# Editing a minibinder against a Bacteroidota ester cyclase

Target, an ester cyclase from Bacteroidota: MKKPLLYLLPLASILWSCGGHDPEHDKMMAEHRTMLAADSARHAGMEQMKQAAQRFYDMWMAGKTDGMEEIVGEKFMSHNPIPGITSTGIQQLKDMIALSSSTFTENKVEDMNMTADGDRVIAHYRWKAVNTGSMGEGMPATNKPIDVYSVDILRFENGKVVEHWGYLEEMKMMQQLGMMPGEDPAAKH

Starting minibinder, 92 residues: SEREREFERKKRRAIRALRRLIREVRESPEPNPDFARFLHYLLLKVQSANGTLPSPEEFESLLRLWLRENPDVPDPEALRKLEDFIYHVLSQ

Modelled complex:
Amino acid sequence: MKKPLLYLLPLASILWSCGGHDPEHDKMMAEHRTMLAADSARHAGMEQMKQAAQRFYDMWMAGKTDGMEEIVGEKFMSHNPIPGITSTGIQQLKDMIALSSSTFTENKVEDMNMTADGDRVIAHYRWKAVNTGSMGEGMPATNKPIDVYSVDILRFENGKVVEHWGYLEEMKMMQQLGMMPGEDPAAKH
Amino acid sequence: SEREREFERKKRRAIRALRRLIREVRESPEPNPDFARFLHYLLLKVQSANGTLPSPEEFESLLRLWLRENPDVPDPEALRKLEDFIYHVLSQ
Repeated sequence: MKKPLLYLLPLASILWSCGGHDPEHDKMMAEHRTMLAADSARHAGMEQMKQAAQRFYDMWMAGKTDGMEEIVGEKFMSHNPIPGITSTGIQQLKDMIALSSSTFTENKVEDMNMTADGDRVIAHYRWKAVNTGSMGEGMPATNKPIDVYSVDILRFENGKVVEHWGYLEEMKMMQQLGMMPGEDPAAKH
Repeated sequence: SEREREFERKKRRAIRALRRLIREVRESPEPNPDFARFLHYLLLKVQSANGTLPSPEEFESLLRLWLRENPDVPDPEALRKLEDFIYHVLSQ
């Protein structure tokens, strides 16, 4: 229990402090205050990033891009863009959201779990939707539901998302959409 | 770079070949919509490729998995054309 030791002064330390000026005690208390302030700043920064990440997903699931500049940097880049997207910067994200919204409706994010560390958020979540739009030339909507887990990494600069990596259960999604056999048992109901 | 331009040329050629095959399957007198959906998945994988196209071995493995679960074998000519794509277009 090493951390509580900083808050549990021994009786001898109390008497020593009352007996006069103690430079070693003053230094230890200053270092403690510095550590507490740094911890507080780290926690606030992590919560700010998680709040921005939550807005990012709320806007994406709603197919909404108005106001996205408040949480996404102009030089945004996804390392895993939706196939066919060739734009760059924040326009890449807007085009991805537009394409996603034209392809999948009834979007829901469930079981969201965010871990923030340094300048990154890792988001692990369940994505549910229905394929109600064309998935490409000659490929009409299947009208089939999808239900898959995804992991994203969002990197932040100055409180805004500037990089994105995204991975999902690709084979399961393809099976749910009828592009590969071996249907997900949950989709048979 | 020249390597990046060569990759993009190969990728465009592969995309065109798969789109042609998908159209032929869709417009066949006896269309096979399950096979067309499978070919579309292969097209998505080519479109998503960065720096290196999917290997012939990967696509052959996907085809074997698909055939195992689809007892109505596709038109033999369509299947032959897919095998030609895997071993001649992807390997270029």

The site is rich in methionine and formed largely by two target loops, around M139 and M180, and a helix carrying E170 and M174. Binder helix 2 lies across it, with Y41 hydrogen-bonding to target E170 and K45 forming a salt bridge to the same residue. Binder helix 3 meets target M180 and P181.

All structures and outcomes here are computed predictions, assessed at the interface, and none is measured. Each candidate is made from the current lead, initially the starting design.

## R37W + R68E

Binder R37, in helix 2, touches target M139, G178 and M179 and hydrogen-bonds to the G178 backbone. R68, in helix 3, has no steady partner. The result is a large predicted loss, and the binder cannot be placed reliably. Tryptophan may not fit these surroundings, though the edits are not separated.

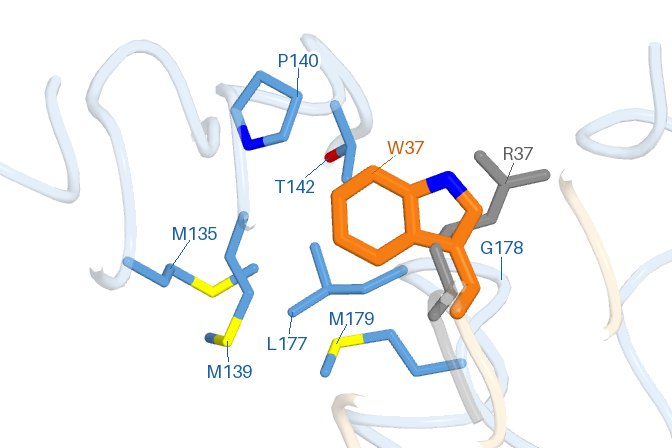
R37W near target M139, G178 and M179, with the old side chain gray, the new one orange and target residues blue. These views use one predicted model apiece and draw its polar contacts as dashes; the text follows the consensus of the predictions, so the two can differ.

## R19N + L44R

Binder R19 in helix 1 makes no steady contact, while L44 in helix 2 rests against target M179. A large predicted loss follows, with no dependable binding mode. Putting a charge beside nonpolar methionine is the likelier cause.

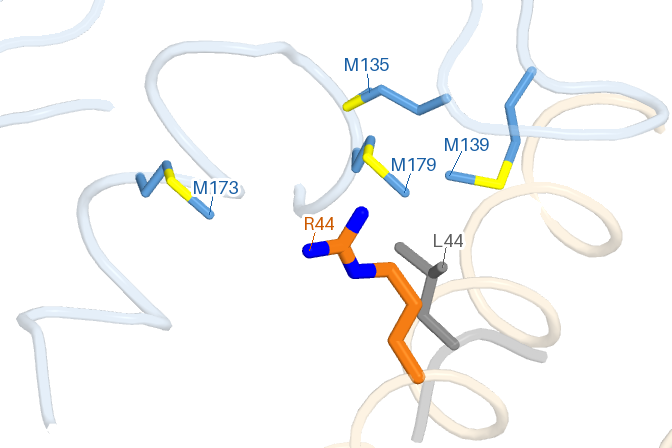
L44R beside target M135, M139 and M179.

## H40I + E69W

Binder H40 in helix 2 touches target G136 and M139, and E69 in helix 3 touches P181. This candidate takes a large predicted loss. Its placement is uncertain, so contacts cannot show which hydrophobic replacement is responsible.

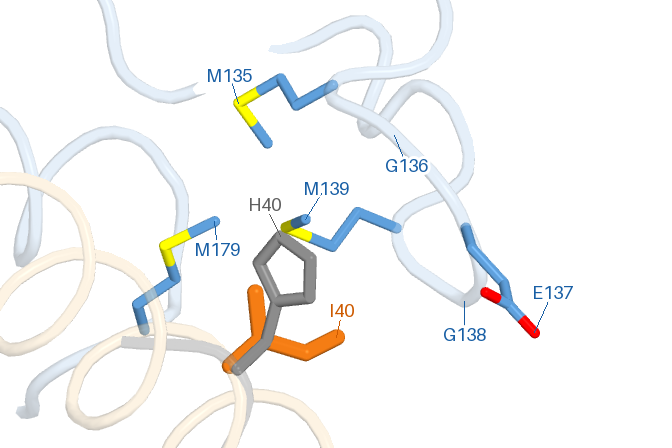
H40I beside target G136 and M139.

## L44V + L65R

Binder L44 meets target M179, and L65 in helix 3 meets M180. The predicted loss is large, and the complex is poorly defined. Valine shortens one nonpolar side chain and arginine adds charge at the other, so either could disturb packing against the methionines.

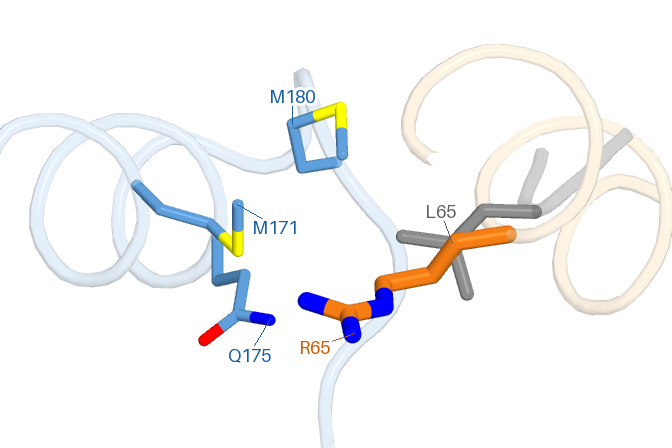
L65R near target M171, Q175 and M180.

## N70D

Binder N70, in the loop after helix 3, only grazes target P181. The prediction is essentially unchanged, and the edit is not kept. D70 has no steady partner, while binder W66 adds contact with target M180. The new charge probably sits too far out to matter.

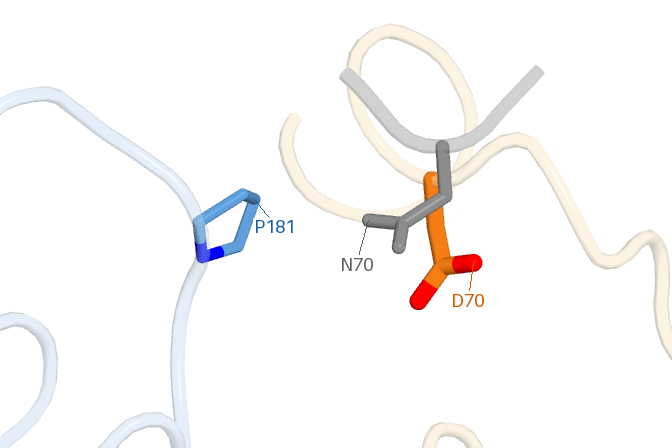
N70D near target P81's distant counterpart, P181.

## Q47D + S48D

Binder Q47 and S48, both in helix 2, lightly brush target P83. Together the aspartates bring a large predicted loss, leaving no trustworthy placement. Aspartate is a poor helix former, and adjacent negative charges may be costly beside a nonpolar proline.

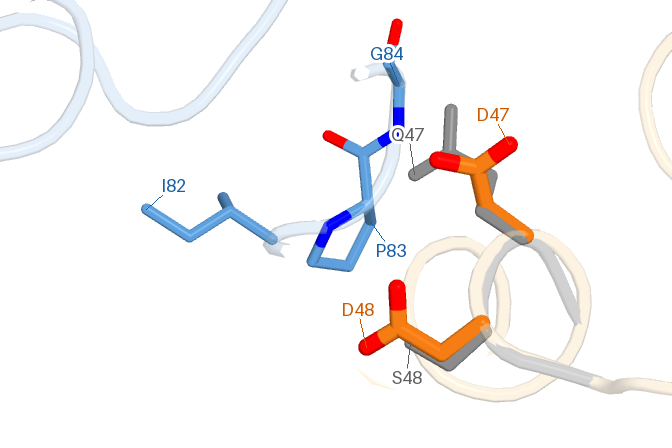
Q47D + S48D overlaid on the current lead's pose, near target I82, P83 and G84.

## L65G + E69D

Binder L65 and E69 lie against target M180 and P181, respectively. Shortening both gives a large predicted loss and an unresolved binding mode. Lost packing and a less stable helix 3 are both plausible causes.

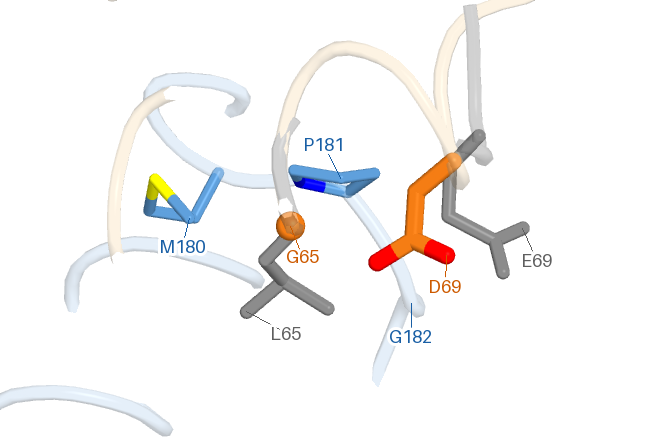
L65G + E69D overlaid on the current lead's pose, near target M180, P181 and G182.

## R37M + H40N

Binder R37 spans target M139, G178 and M179, while H40 meets G136 and M139. The outcome is a predicted loss. M37 retains only target M179, N40 retains only M139, and binder R26 leaves G138. New contacts from binder N50, L65 and W66 apparently do not offset the thinner packing and the missing hydrogen bond to target G178.

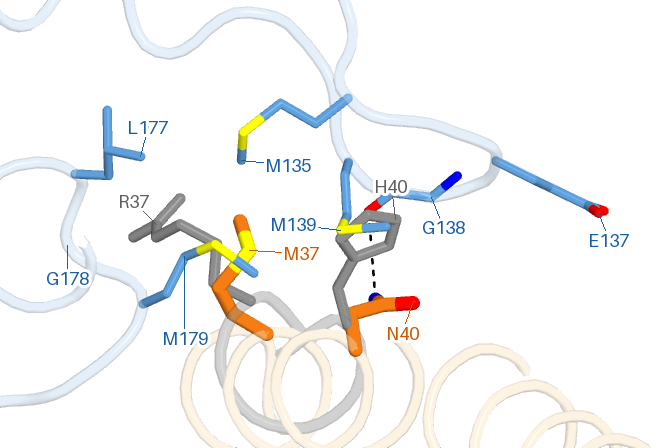
R37M + H40N near target M139, G178 and M179.

## R37H + L62P

Binder R37 hydrogen-bonds to target G178, and L62 in helix 3 sits against M180. This pair produces a large predicted loss, with no reliable docking. Proline probably disrupts the helix, although the shorter histidine may contribute.

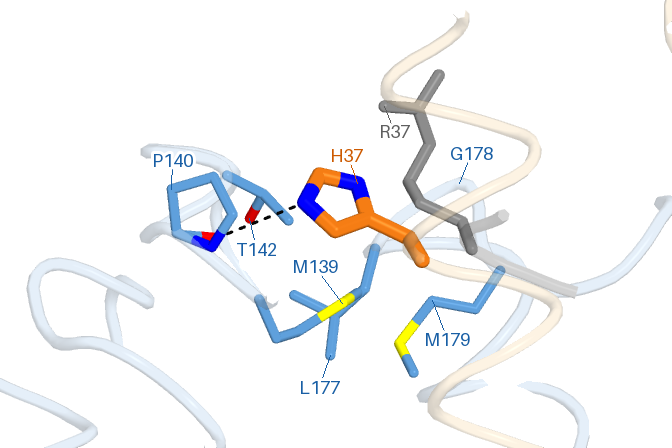
R37H near target M139, G178 and M179.

## N50Q + E69R

Binder N50, in the loop after helix 2, just reaches target H79, and E69 touches P181. A predicted gain makes this candidate the current lead. Q50 hydrogen-bonds to the target's H79 backbone. R69 lies along target P181, G182 and E183, bonding to the G182 backbone, and binder W66 adds contact with M180. Both longer side chains seem to bring backbone groups within reach, so neither earns sole credit.

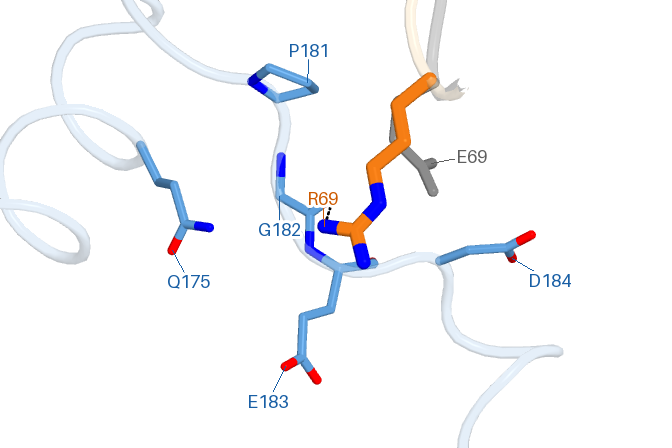
E69R beside target P181, G182 and E183.

## R37W

In the current lead, binder R37 contacts target M139 and M179. Tryptophan alone causes a large predicted loss. W37 keeps those partners and adds target P140 and T142, while binder R19 gains a salt bridge to E137 and S48 and Q50 gain packing. The contacts do not explain the loss.

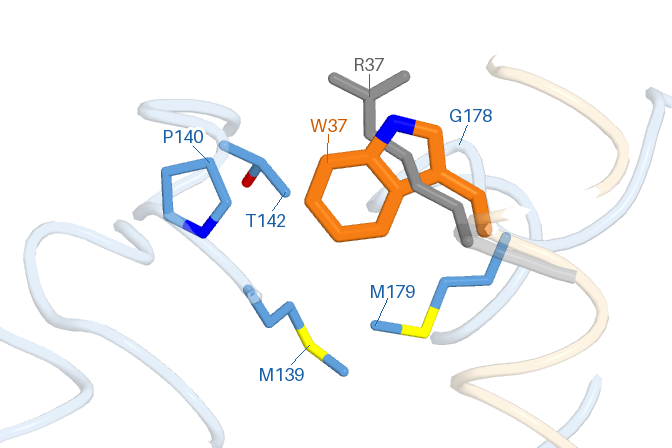
R37W among target M139, P140, T142 and M179.

## R69F

Binder R69 runs along target P181 to E183 and bonds to the G182 backbone. Replacing it leads to a large predicted loss and leaves the binder's position in doubt. Phenylalanine has neither the charge nor the hydrogen-bond donors of arginine, which this stretch appears to favor.

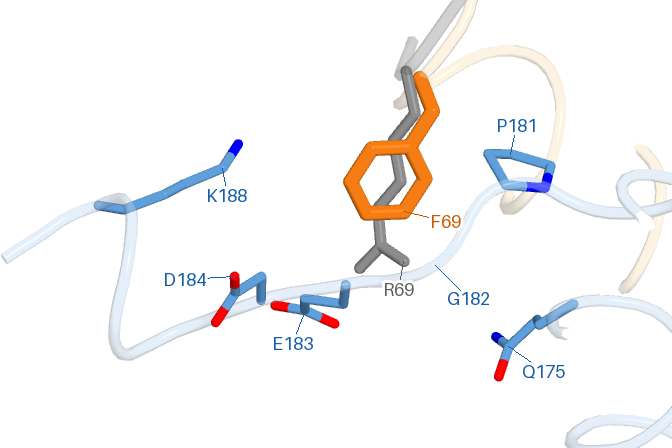
R69F beside target P181, G182 and E183.

## W66Y + R69Y

Binder W66 in helix 3 covers target M180 and P181, next to R69 on P181 to E183. Here too the predicted loss is large, and no convincing complex emerges. Tyrosine's hydroxyl may be a poor substitute for arginine, and the smaller ring at 66 may also cost packing.

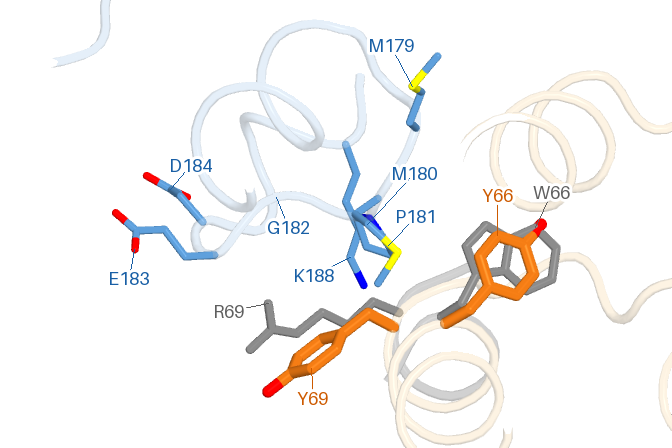
W66Y + R69Y near target M180, P181, G182 and E183.

## R26S + S48Q

Binder R26 in helix 1 skims target E137 and G138, and S48 skims P83. The candidate shows a large predicted loss, without a dependable placement. Such faint original contacts do not account for it.

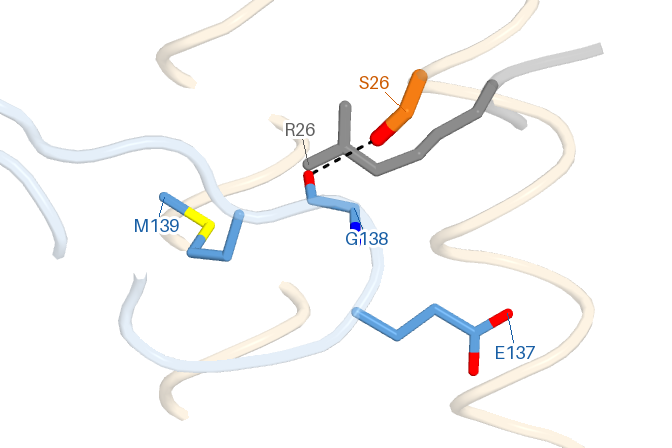
R26S near target E137, G138 and M139.

## H40G + R68E

Binder H40 touches target G136 and M139 and now bonds to the M135 backbone, while R68 has no steady partner. The pair yields a predicted gain and is carried forward. G40 scarcely reaches target M139, and E68 stays unengaged. Binder I22, R26 and L44, however, gain contacts with target G138, P140 and M139, respectively. Removing the histidine may let this loop settle closer, though the charge reversal could also help.

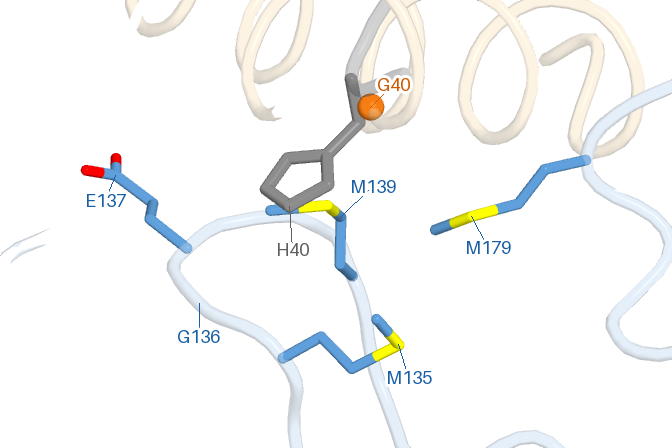
H40G beside target M135, G136 and M139.

## R37W + L65M

Binder R37 now rests on target G178 and M179, and L65 on M180. The edits give a predicted gain and enter the current lead.

The pose shifts. W37 nestles among target M135, M139, P140, T142, M174, L177 and M179 and hydrogen-bonds to the P140 backbone, while M65 meets target M171 and P181. Binder R19 forms a salt bridge to target E137, L44 reaches P83, and R69 bonds to the G178 backbone. Binder I22 and R26 lose contacts around target G138 and P140.

Both earlier W37 candidates retain H40, so G40 may provide room for the ring to seat. L65M could also contribute to the shift.

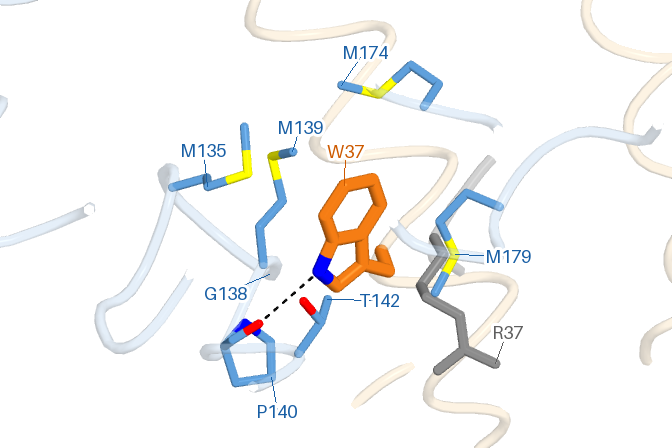
R37W among target M135, M139, P140, M174 and M179.

## W37L + R69W

Binder W37 fills the methionine-lined pocket. R69 bonds to target G178 and touches M180, though it lies near the like charge of K144. Changing both results in a large predicted loss. L37 keeps only target M179, and W69 lies along P181 and E183 to P185. Binder M65 and W66 lose methionine contacts, while R23, R26 and Y41 gain partners. Leucine probably underfills the pocket, and both backbone hydrogen bonds are gone, so either edit may be costly.

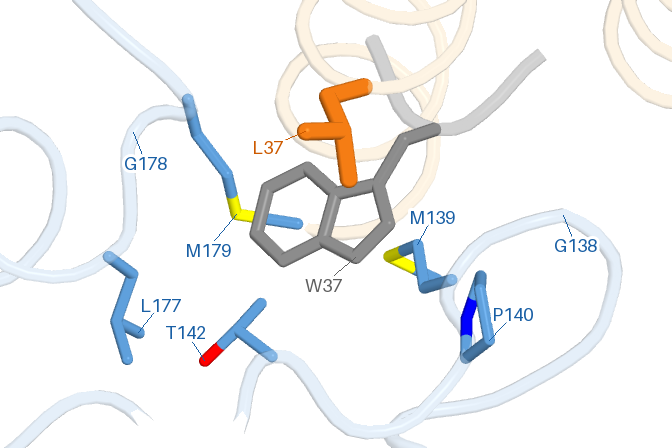
W37L near target M139, P140 and M179.

## N70F

Binder N70 now makes only glancing contact with target M179. Phenylalanine delivers a predicted gain and is kept. F70 packs against M179, and binder R26 regains target G138. An aromatic ring suits methionine's sulfur-containing side chain and likely supplies packing that asparagine, or aspartate in the earlier pose, does not.

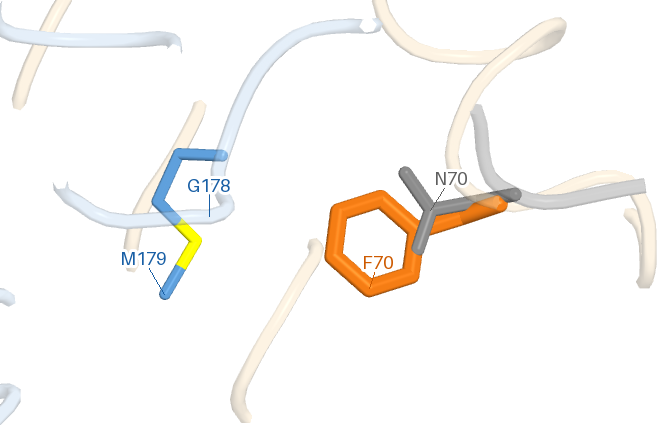
N70F beside target G178 and M179.

## The final design and what the target favors

The best design carries R37W + H40G + N50Q + L65M + R68E + E69R + N70F. It shows a large predicted gain over the start, with a confidently modelled interface.

Final sequence: SEREREFERKKRRAIRALRRLIREVRESPEPNPDFAWFLGYLLLKVQSAQGTLPSPEEFESLLRMWLERFPDVPDPEALRKLEDFIYHVLSQ

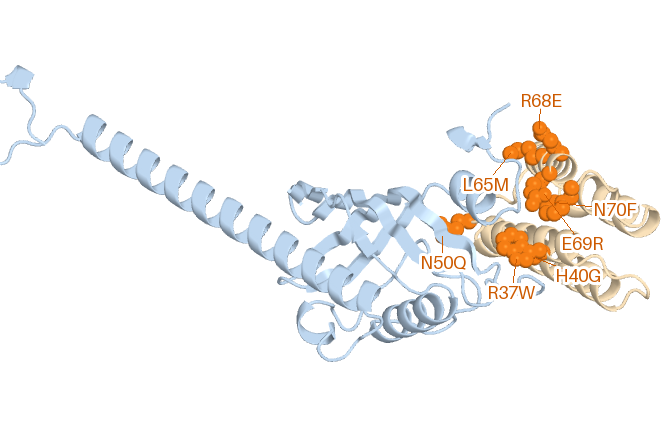
The final complex, with the target pale blue, the binder pale orange and side chains that differ from the start as orange spheres.

The predictions favor aromatic and other nonpolar side chains against the target's methionines. Binder W37 fills the pocket between the loops, but its gain appears only alongside G40 and M65. Binder F38, Y41, L44, L62 and M65 extend the nonpolar surface, and F70 on target M179 is the only gain traced to a single edit.

Around this core, the predictions favor long polar side chains that reach target backbone, as binder Q50 does at H79 and R69 at G178. Binder R19 pairs with target E137, and Y41 and K45 hold E170, although these last two are untested by edits.

Candidates fare poorly with aromatics at binder position 69, arginine or shorter side chains at 44 and 65, proline at 62, or aspartates at 47 and 48. Most of these warnings come from paired edits, so individual blame is uncertain. Extra contacts alone do not ensure a predicted gain, and a bulky side chain is best judged together with its neighbors.